# Shaping a nanobody to a helical surface of an Ndc10 domain

A surface that interleaves hydrocarbon side chains with charges of both signs sets a binder two competing tasks: excluding water from the nonpolar patches while leaving no buried polar group without a partner. The largely helical site studied here, on an Ndc10 domain-containing protein from Penicillium, posed this problem for a nanobody (VHH).

Target sequence: MQQASSIALGTTRADLAGFAMEQYLQWNQMKRTHNFFPHGTSFIPTWLLRYNIIERMGVARPPFSALIVLLNQYQDIPLVNQFIFPELMAMKNRALDLDRHALYSYCEQLISWEEEI

Starting nanobody: QVQLVESGGGLVQAGGSLRLSCAASGFTYKLTFMHWYRQAPGKEREWVAAIIWNSGVTHYADSVKGRFTISRDNAKNTVYLQMNSLKPEDTAVYYCNVNDWGGSSPNTDYWGQGTQVTVSA

Folding the sequences together gives this model.
């Protein structure tokens, strides 16, 4: 079943939806400490690339929701718990309007943190 | 100005190899996603592979994983798709796509005109 949907998505509309859901689930299940991403090296760029792929398929979370998924995996570091989360809380409802550029900006802050350690 | 020029398509026997090129100029290359898509006659366009320009991280569709390699040459602003162990089901028009989140244009999505790849049994 998965092989058929991976090989040729030019068959039916249901096949496209199944493929998109599979890509979303793989993205949503990414873990910072998974064997493919030891200690966060490449994690955020890979997470962001996969987000771009599912966004193009029309199944991605909005940027603010996606950002929360990411930050939850970094809640143990001071950048996130002392600066980023308080900043987002201070935005109140404005945080819901964060766009892909804002998501990218937070990703860059996390990448910079990882390169310093 | 913005330009995408694909090349490298052609006719090849099953088991053979081809390398596609996509010269992509006029982008910021900050947050720039490069994709290859393909479309066979009468079928929906299918995502094949992607690379994020600044980090070089890649991702592949399962159908091509282990056979295709996406790469980039920063000096030439060019993305490549190395296609090995080609099968007749890989026959399609291959499209280079740039999704540029780093630019100021409201249009973030750019497509090349495509290059034909035909794999004979």
């Amino acid at each position: 079943m998965q092989q058929a949907s991976s090989i040729a998505l030019g068959t039916t509309r249901a096949d496209l939806a199944g493929f998109a859901m599979e890509q979303y689930l793989q993205w949503n299940q990414m873990k910072r400490t998974h064997n493919f991403f030891p200690h966060g090296t490449s994690f955020i760029p890979t997470w962001l690339l996969r987000y771009n792929i599912i966004e193009r398929m029309g199944v991605a979370r909005p940027p603010f929701s996606a950002l929360i998924v990411l930050l939850n995996q970094y809640q143990d570091i001071p950048l996130v718990n002392q600066f980023i989360f308080p900043e987002l809380m201070a935005m109140k409802n404005r945080a819901l309007d964060l766009d892909r550029h804002a998501l990218y900006s937070y990703c860059e802050q996390l990448i910079s943190w990882e390169e310093e350690i | 100005q913005v330009q995408l020029v694909e090349s490298g398509g052609g006719l090849v026997q099953a088991g053979g190899s081809l390398r596609l090129s996509c010269a992509a100029s006029g982008f910021t290359y900050k947050l720039t996603f490069m994709h290859w898509y393909r479309q066979a006659p009468g079928k929906e366009r299918e995502w094949v592979a992607a690379i994020i320009w600044n980090s070089g991280v890649t991702h592949y569709a399962d159908s091509v994983k282990g056979r295709f390699t996406i790469s980039r040459d920063n000096a030439k602003n060019t993305v490549y798709l190395q296609m090995n162990s080609l099968k007749p089901e890989d026959t399609a028009v291959y499209y280079c796509n740039v999704n540029d989140w780093g630019g100021s244009s409201p249009n973030t999505d750019y497509w090349g005109q495509g290059t034909q790849v035909t794999v004979s049994a």

All structures and binding effects were computational predictions, and none came from experiment. Residues were numbered sequentially along each chain, without an antibody numbering scheme.

Initially, the nanobody's L31, F33, W47 and A50 lay against a nonpolar strip formed by the target's F19, L48, L49, I53 and Y104. The nanobody's H35, Y37, N97, N99 and D109 supplied polar partners for the target's N52 and R56. Each trial modified the best design so far, termed the template, and was compared with it.

## Trial 1. L31F, I51F, N54K and D109Q

Modeled together, L31F, I51F, N54K and D109Q appeared to impair binding severely. No reliable binding geometry emerged. In the template, L31 of CDR1 rested on the target's L48 and Y104, and D109 of CDR3 formed a salt bridge with its R56, whereas the two CDR2 residues made little contact. Neutralizing the aspartate may have been costly, but this was not tested alone.

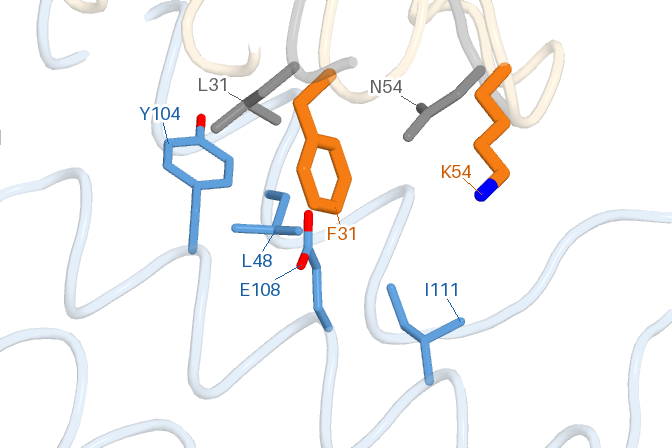
L31F and N54K with the target's L48, Y104, E108 and I111; in all close-ups, old side chains are gray, new ones orange and target residues blue. The close-ups each come from a single predicted structure, whose polar contacts are dashed; the text counts only contacts that most of the models share.

## Trial 2. L31V, I51P, N97L and N99L

Per the model, L31V, I51P, N97L and N99L probably lowered affinity greatly. The complex could not be placed with confidence. The CDR3 asparagines had hydrogen-bonded to the target's R56 and N52, which leucine side chains cannot do. Proline might also have distorted the strand entering CDR2.

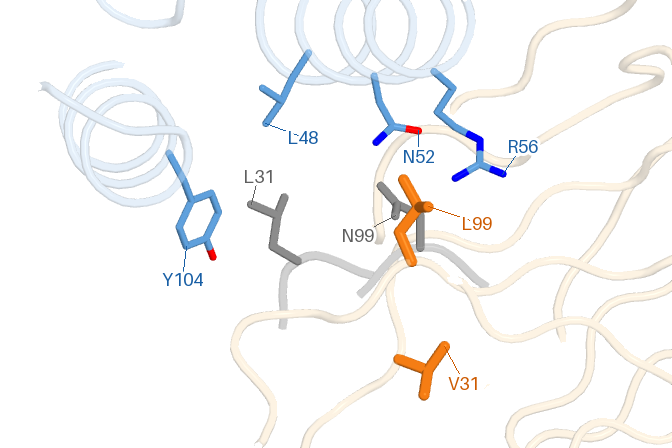
N99L and L31V, overlaid on the template's pose, with the target's L48, N52, R56 and Y104.

## Trial 3. L31F, A50W, T108Y and D109M

Once L31F, A50W, T108Y and D109M were made, the predicted interaction was badly undermined. No dependable pose remained. A50 of CDR2 had sat against the target's L49 and I53, where an indole ring might not fit, and methionine could not reproduce the salt bridge to its R56. Either could have contributed.

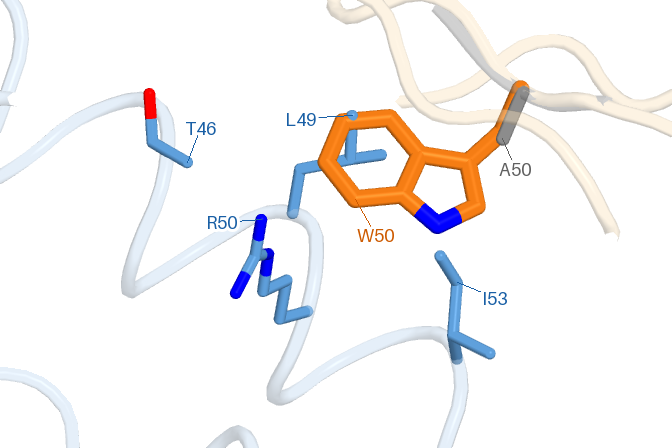
A50W, overlaid on the template's pose, with the target's T46, L49, R50 and I53.

## Trial 4. F33Q, N99S and G103V

The model of F33Q, N99S and G103V suggested much weaker binding. F33 of CDR1 had covered the target's L48, L49 and N52. Glutamine instead hydrogen-bonded to N52 and the L48 backbone, while the new serine retained a bond to N52. The pose shifted, and the nanobody's H59 lost its bond to the target's Q23. The new polar contacts may have been poor compensation for aromatic packing.

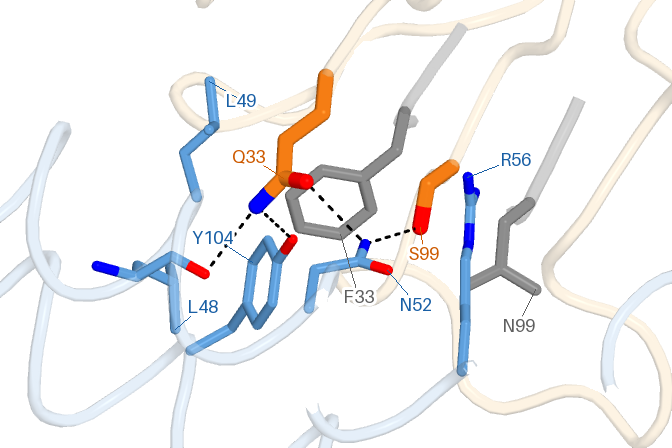
F33Q and N99S with the target's L48, L49, N52, R56 and Y104.

## Trial 5. F33W, S55R, N99S and W101G

According to the model, F33W, S55R, N99S and W101G probably reduced affinity sharply. Their binding mode was unresolved. W101 of CDR3 had lain against the target's Y51, N52 and R100, and glycine removed that entire ring surface, a plausible liability among several.

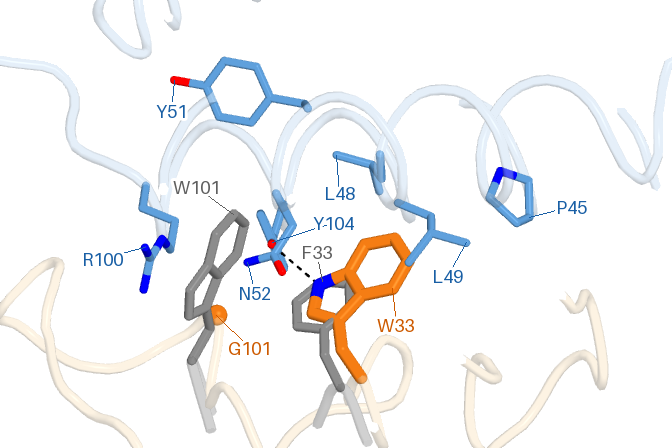
F33W and W101G with the target's P45, L48, L49, Y51, N52, R100 and Y104.

## Trial 6. F33P

With F33P in place, the computed interaction was weakened. Proline still touched the target's N52 but reached neither L48 nor L49, and the nanobody's N99 lost its hydrogen bond to N52. This single mutation suggested that covering the leucine pair mattered, although proline could also have perturbed the backbone.

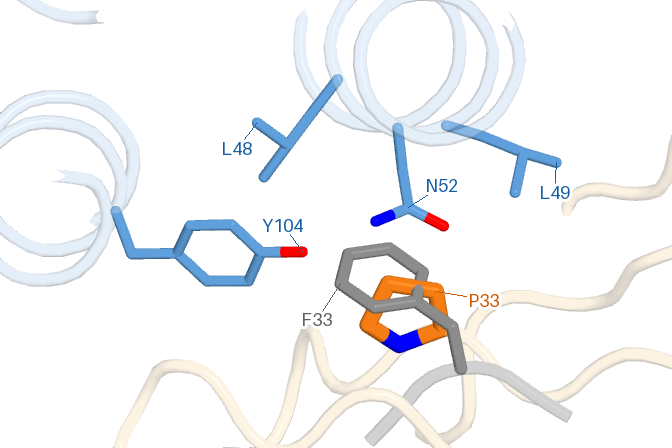
F33P with the target's L48, L49, N52 and Y104.

## Trial 7. I52V

The mutation modeled here was I52V, and it appeared to impair binding. This CDR2 residue went from grazing the target's L49 to packing against it. However, the pose moved, separating the nanobody's A50 and H59 from their respective target partners I53 and Q23. The local gain apparently came at a greater cost elsewhere.

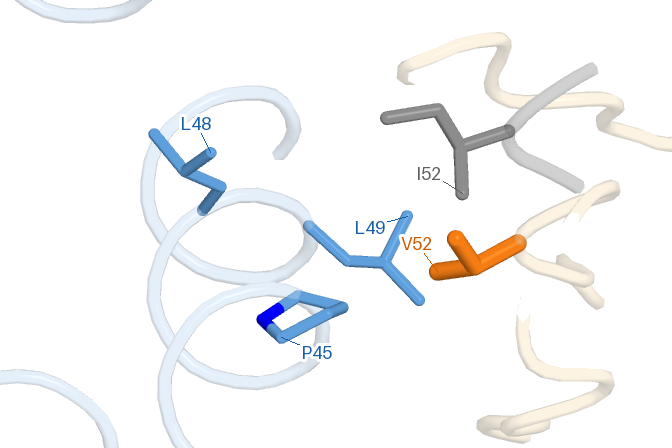
I52V with the target's P45, L48 and L49.

## Trial 8. A50L

Per the model, A50L probably lowered affinity drastically. No credible complex was obtained. Leucine would suit the target's L49 and I53 chemically, so the likely difficulty was its size in a space previously filled by a methyl group.

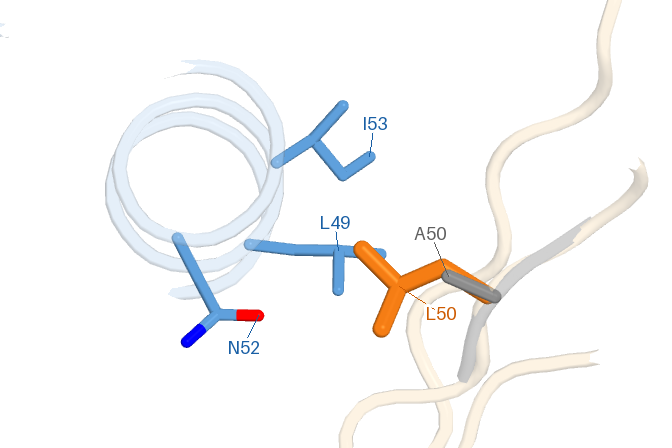
A50L, overlaid on the template's pose, with the target's L49, N52 and I53.

## Trial 9. S55A, N99V and G103D

Once S55A, N99V and G103D were introduced, the predicted interaction was greatly weakened. Alanine in CDR2 gave up the serine's contact with the target's P45, and valine could not hydrogen-bond to its N52. The aspartate, like the glycine before it, only brushed the target's H101. Lost polar pairing offered one possible explanation.

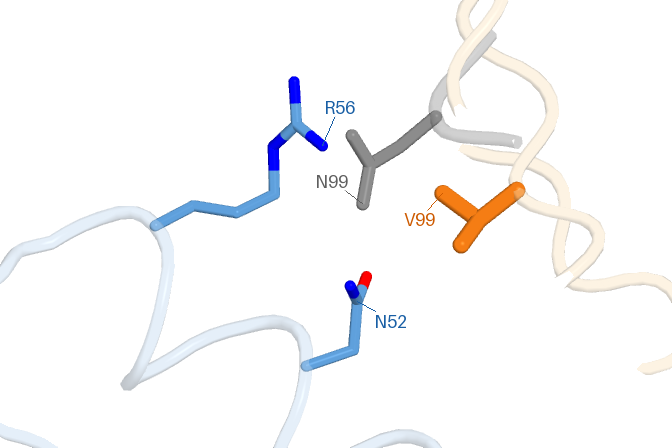
N99V with the target's N52 and R56.

## Trial 10. S55N

When modeled alone, S55N appeared to weaken binding. Serine had sat against the target's P45, whereas asparagine scarcely touched it. The larger amide may have fitted less well beside the proline ring, though so small a contact change explained little.

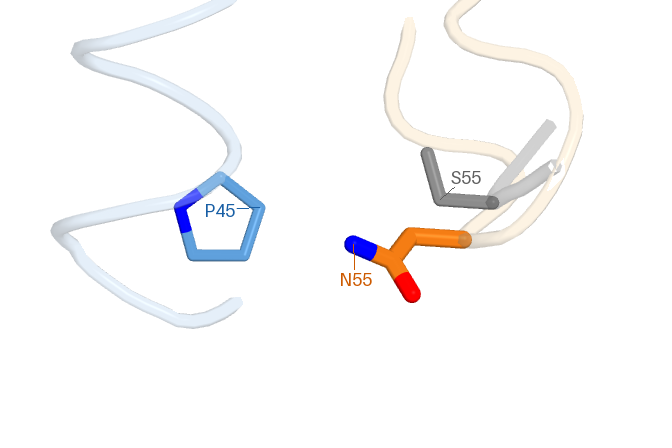
S55N with the target's P45.

## Trial 11. F33L, V57H, H59I and W101Q

The model indicated that F33L, V57H, H59I and W101Q probably lowered affinity steeply. The nanobody found no well-defined position. Both aromatic contacts flanking the target's N52 were replaced, along with the CDR2 residues that had touched its T46 and bonded to its Q23, so no single cause could be assigned.

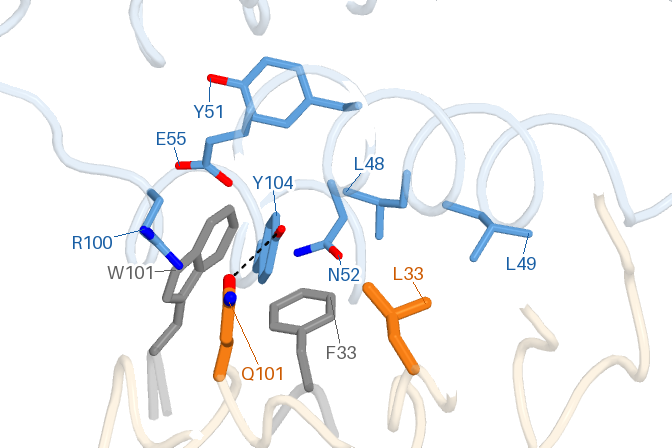
W101Q and F33L with the target's L48, L49, Y51, N52, E55, R100 and Y104.

## Trial 12. A50Y

After A50Y was made, the computed interaction was severely undermined. Again no trustworthy pose emerged. Together with the leucine and tryptophan variants, this implied that the target's L49 and I53 left little room opposite nanobody position 50.

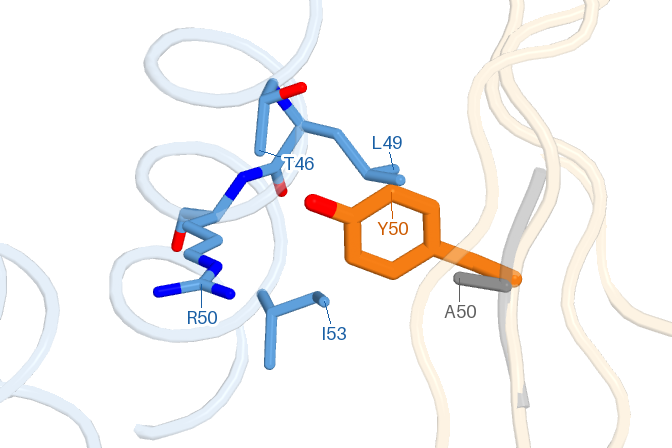
A50Y, overlaid on the template's pose, with the target's T46, L49, R50 and I53.

## Trial 13. K30R

Modeled next, K30R appeared to enhance binding. The CDR1 lysine had only skimmed the target's Y104, whereas arginine formed a salt bridge with its E108. Since the charge was unchanged, the benefit probably came from the reach and hydrogen-bonding geometry of the guanidinium group. This variant became the template.

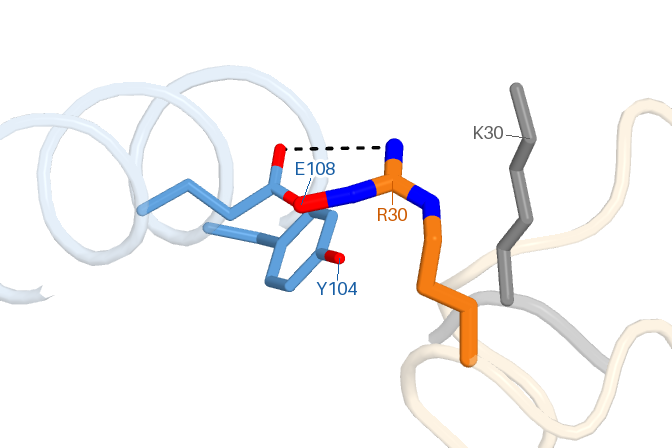
K30R with the target's Y104 and E108.

## Trial 14. R30Q, F33V, N99T and G103A

Per the model, R30Q, F33V, N99T and G103A probably diminished affinity greatly. No convincing complex formed. Glutamine lacked the charge that had paired with the target's E108, and valine offered less surface to its L48 and L49, but these effects were inseparable from the CDR3 mutations.

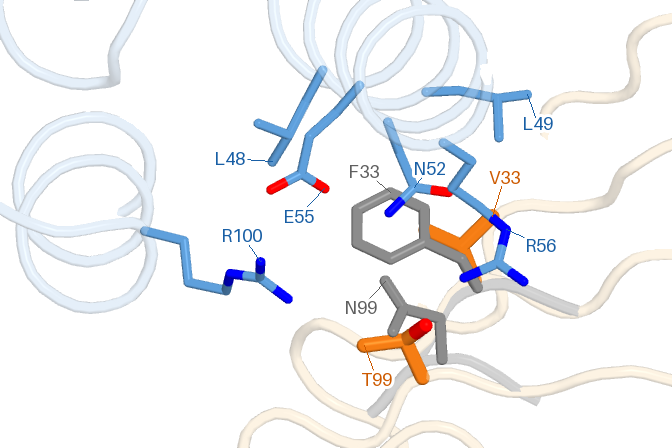
F33V and N99T, overlaid on the template's pose, with the target's L48, L49, N52, E55, R56 and R100.

## Trial 15. F33G, G103S and D109F

Once F33G, G103S and D109F were made, the predicted interaction deteriorated sharply. The pose became uncertain. The nanobody had surrendered both its ring over the target's leucine pair and its carboxylate beside R56, likelier causes than the peripheral serine.

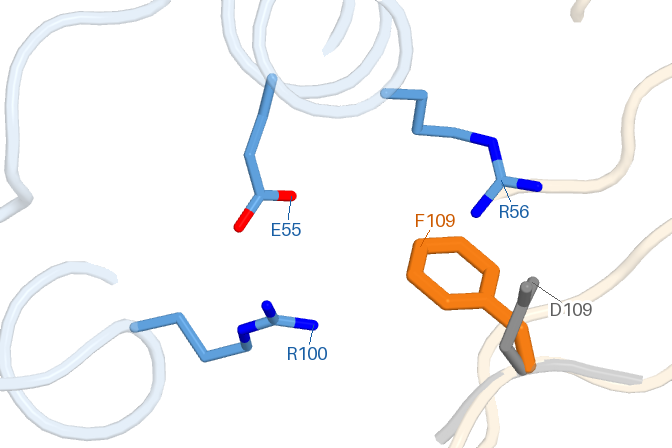
D109F, overlaid on the template's pose, with the target's E55, R56 and R100.

## Trial 16. R30D

The modeled charge reversal R30D appeared to impair binding profoundly. It yielded no reliable pose. A carboxylate in place of arginine would forfeit the salt bridge and probably repel the target's E108.

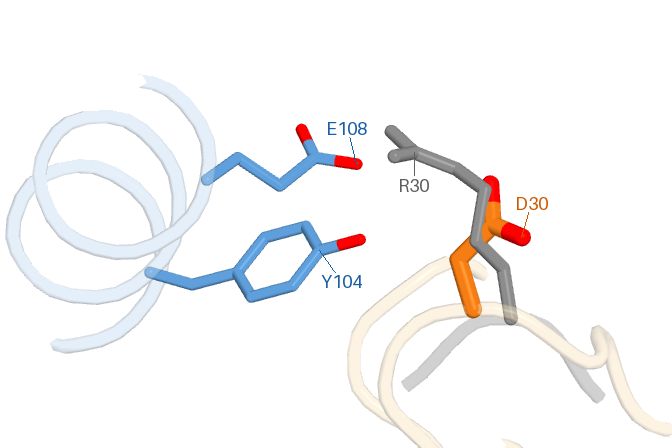
R30D, overlaid on the template's pose, with the target's Y104 and E108.

## Trial 17. I52L, N99D and N107S

According to the model, I52L, N99D and N107S probably boosted affinity. The nanobody's D99 kept the hydrogen bond to the target's N52 and added salt bridges with its R56 and R100, despite approaching the like-charged E55. The new leucine settled against the target's P45, while position 107 still made no steady contact. Charge pairing and packing could each have helped, and all three mutations entered the template.

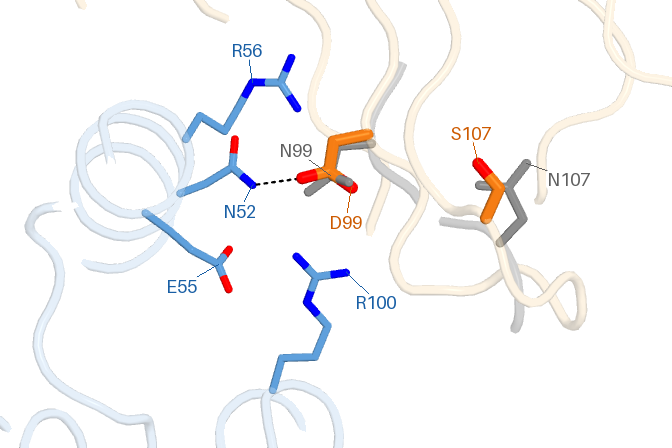
N99D and N107S with the target's N52, E55, R56 and R100.

## Trial 18. T28I, G102S, G103S and P106G

Once T28I, G102S, G103S and P106G were made, the computed interaction was strengthened. Unlike the glycine it replaced, S102 of CDR3 engaged the target, through a backbone hydrogen bond to H101 and packing on Y104. S103 grazed that histidine, and positions 28 and 106 stayed out of contact. The nanobody's W101 gained packing, although its R30 and D99 lost their bridges to the target's E108 and R100, respectively. CDR3 may have seated better, but no mutation was isolated. All four were retained.

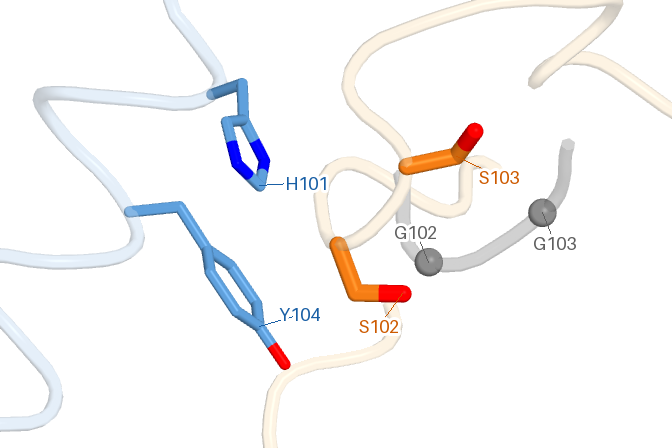
G102S and G103S with the target's H101 and Y104.

## The resulting design

The best design carried T28I, K30R, I52L, N99D, G102S, G103S, P106G and N107S. Its predicted binding was far better than that of the starting nanobody, and its interface was modeled with confidence. In this complex, the nanobody's R30 paired with the target's E115.

Final nanobody: QVQLVESGGGLVQAGGSLRLSCAASGFIYRLTFMHWYRQAPGKEREWVAAILWNSGVTHYADSVKGRFTISRDNAKNTVYLQMNSLKPEDTAVYYCNVDDWSSSSGSTDYWGQGTQVTVSA

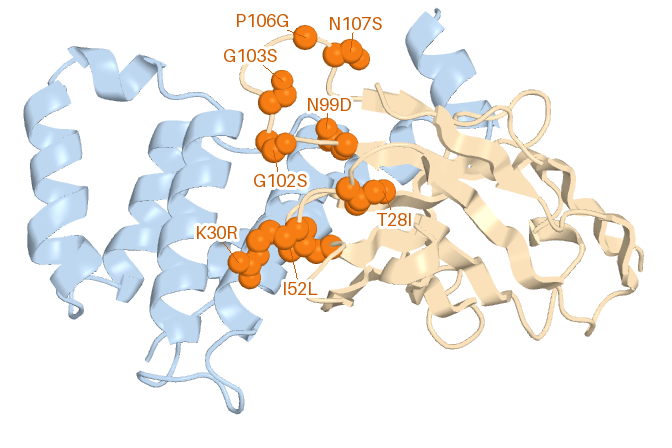
The whole final complex, with the target pale blue, the nanobody pale orange and side chains that differ from the start as orange spheres.

## What the target asks of a binder

The predictions favored close nonpolar packing around a polar center. Single mutations gave the firmest guidance: alanine at nanobody position 50 against the target's L49 and I53, phenylalanine at 33 over its L48 and L49, serine at 55 beside its P45, and arginine at 30 toward its E108 and E115.

Combined mutations and modeled contacts lent more tentative support to the rest. The target's N52 and R56 were served by the nanobody's H35, Y37 and N97 and by aspartates at 99 and 109. Its Y51, R100, H101 and Y104 accommodated the nanobody's W101 and S102, while the nanobody's L31, W47, L52 and H59 extended the packing.

The predictions disfavored bulk at nanobody position 50, negative charge at 30, proline at 33, valine at 52 and asparagine at 55. Every combination that removed W101 or D109, or made position 99 nonpolar, was also predicted to bind far more weakly.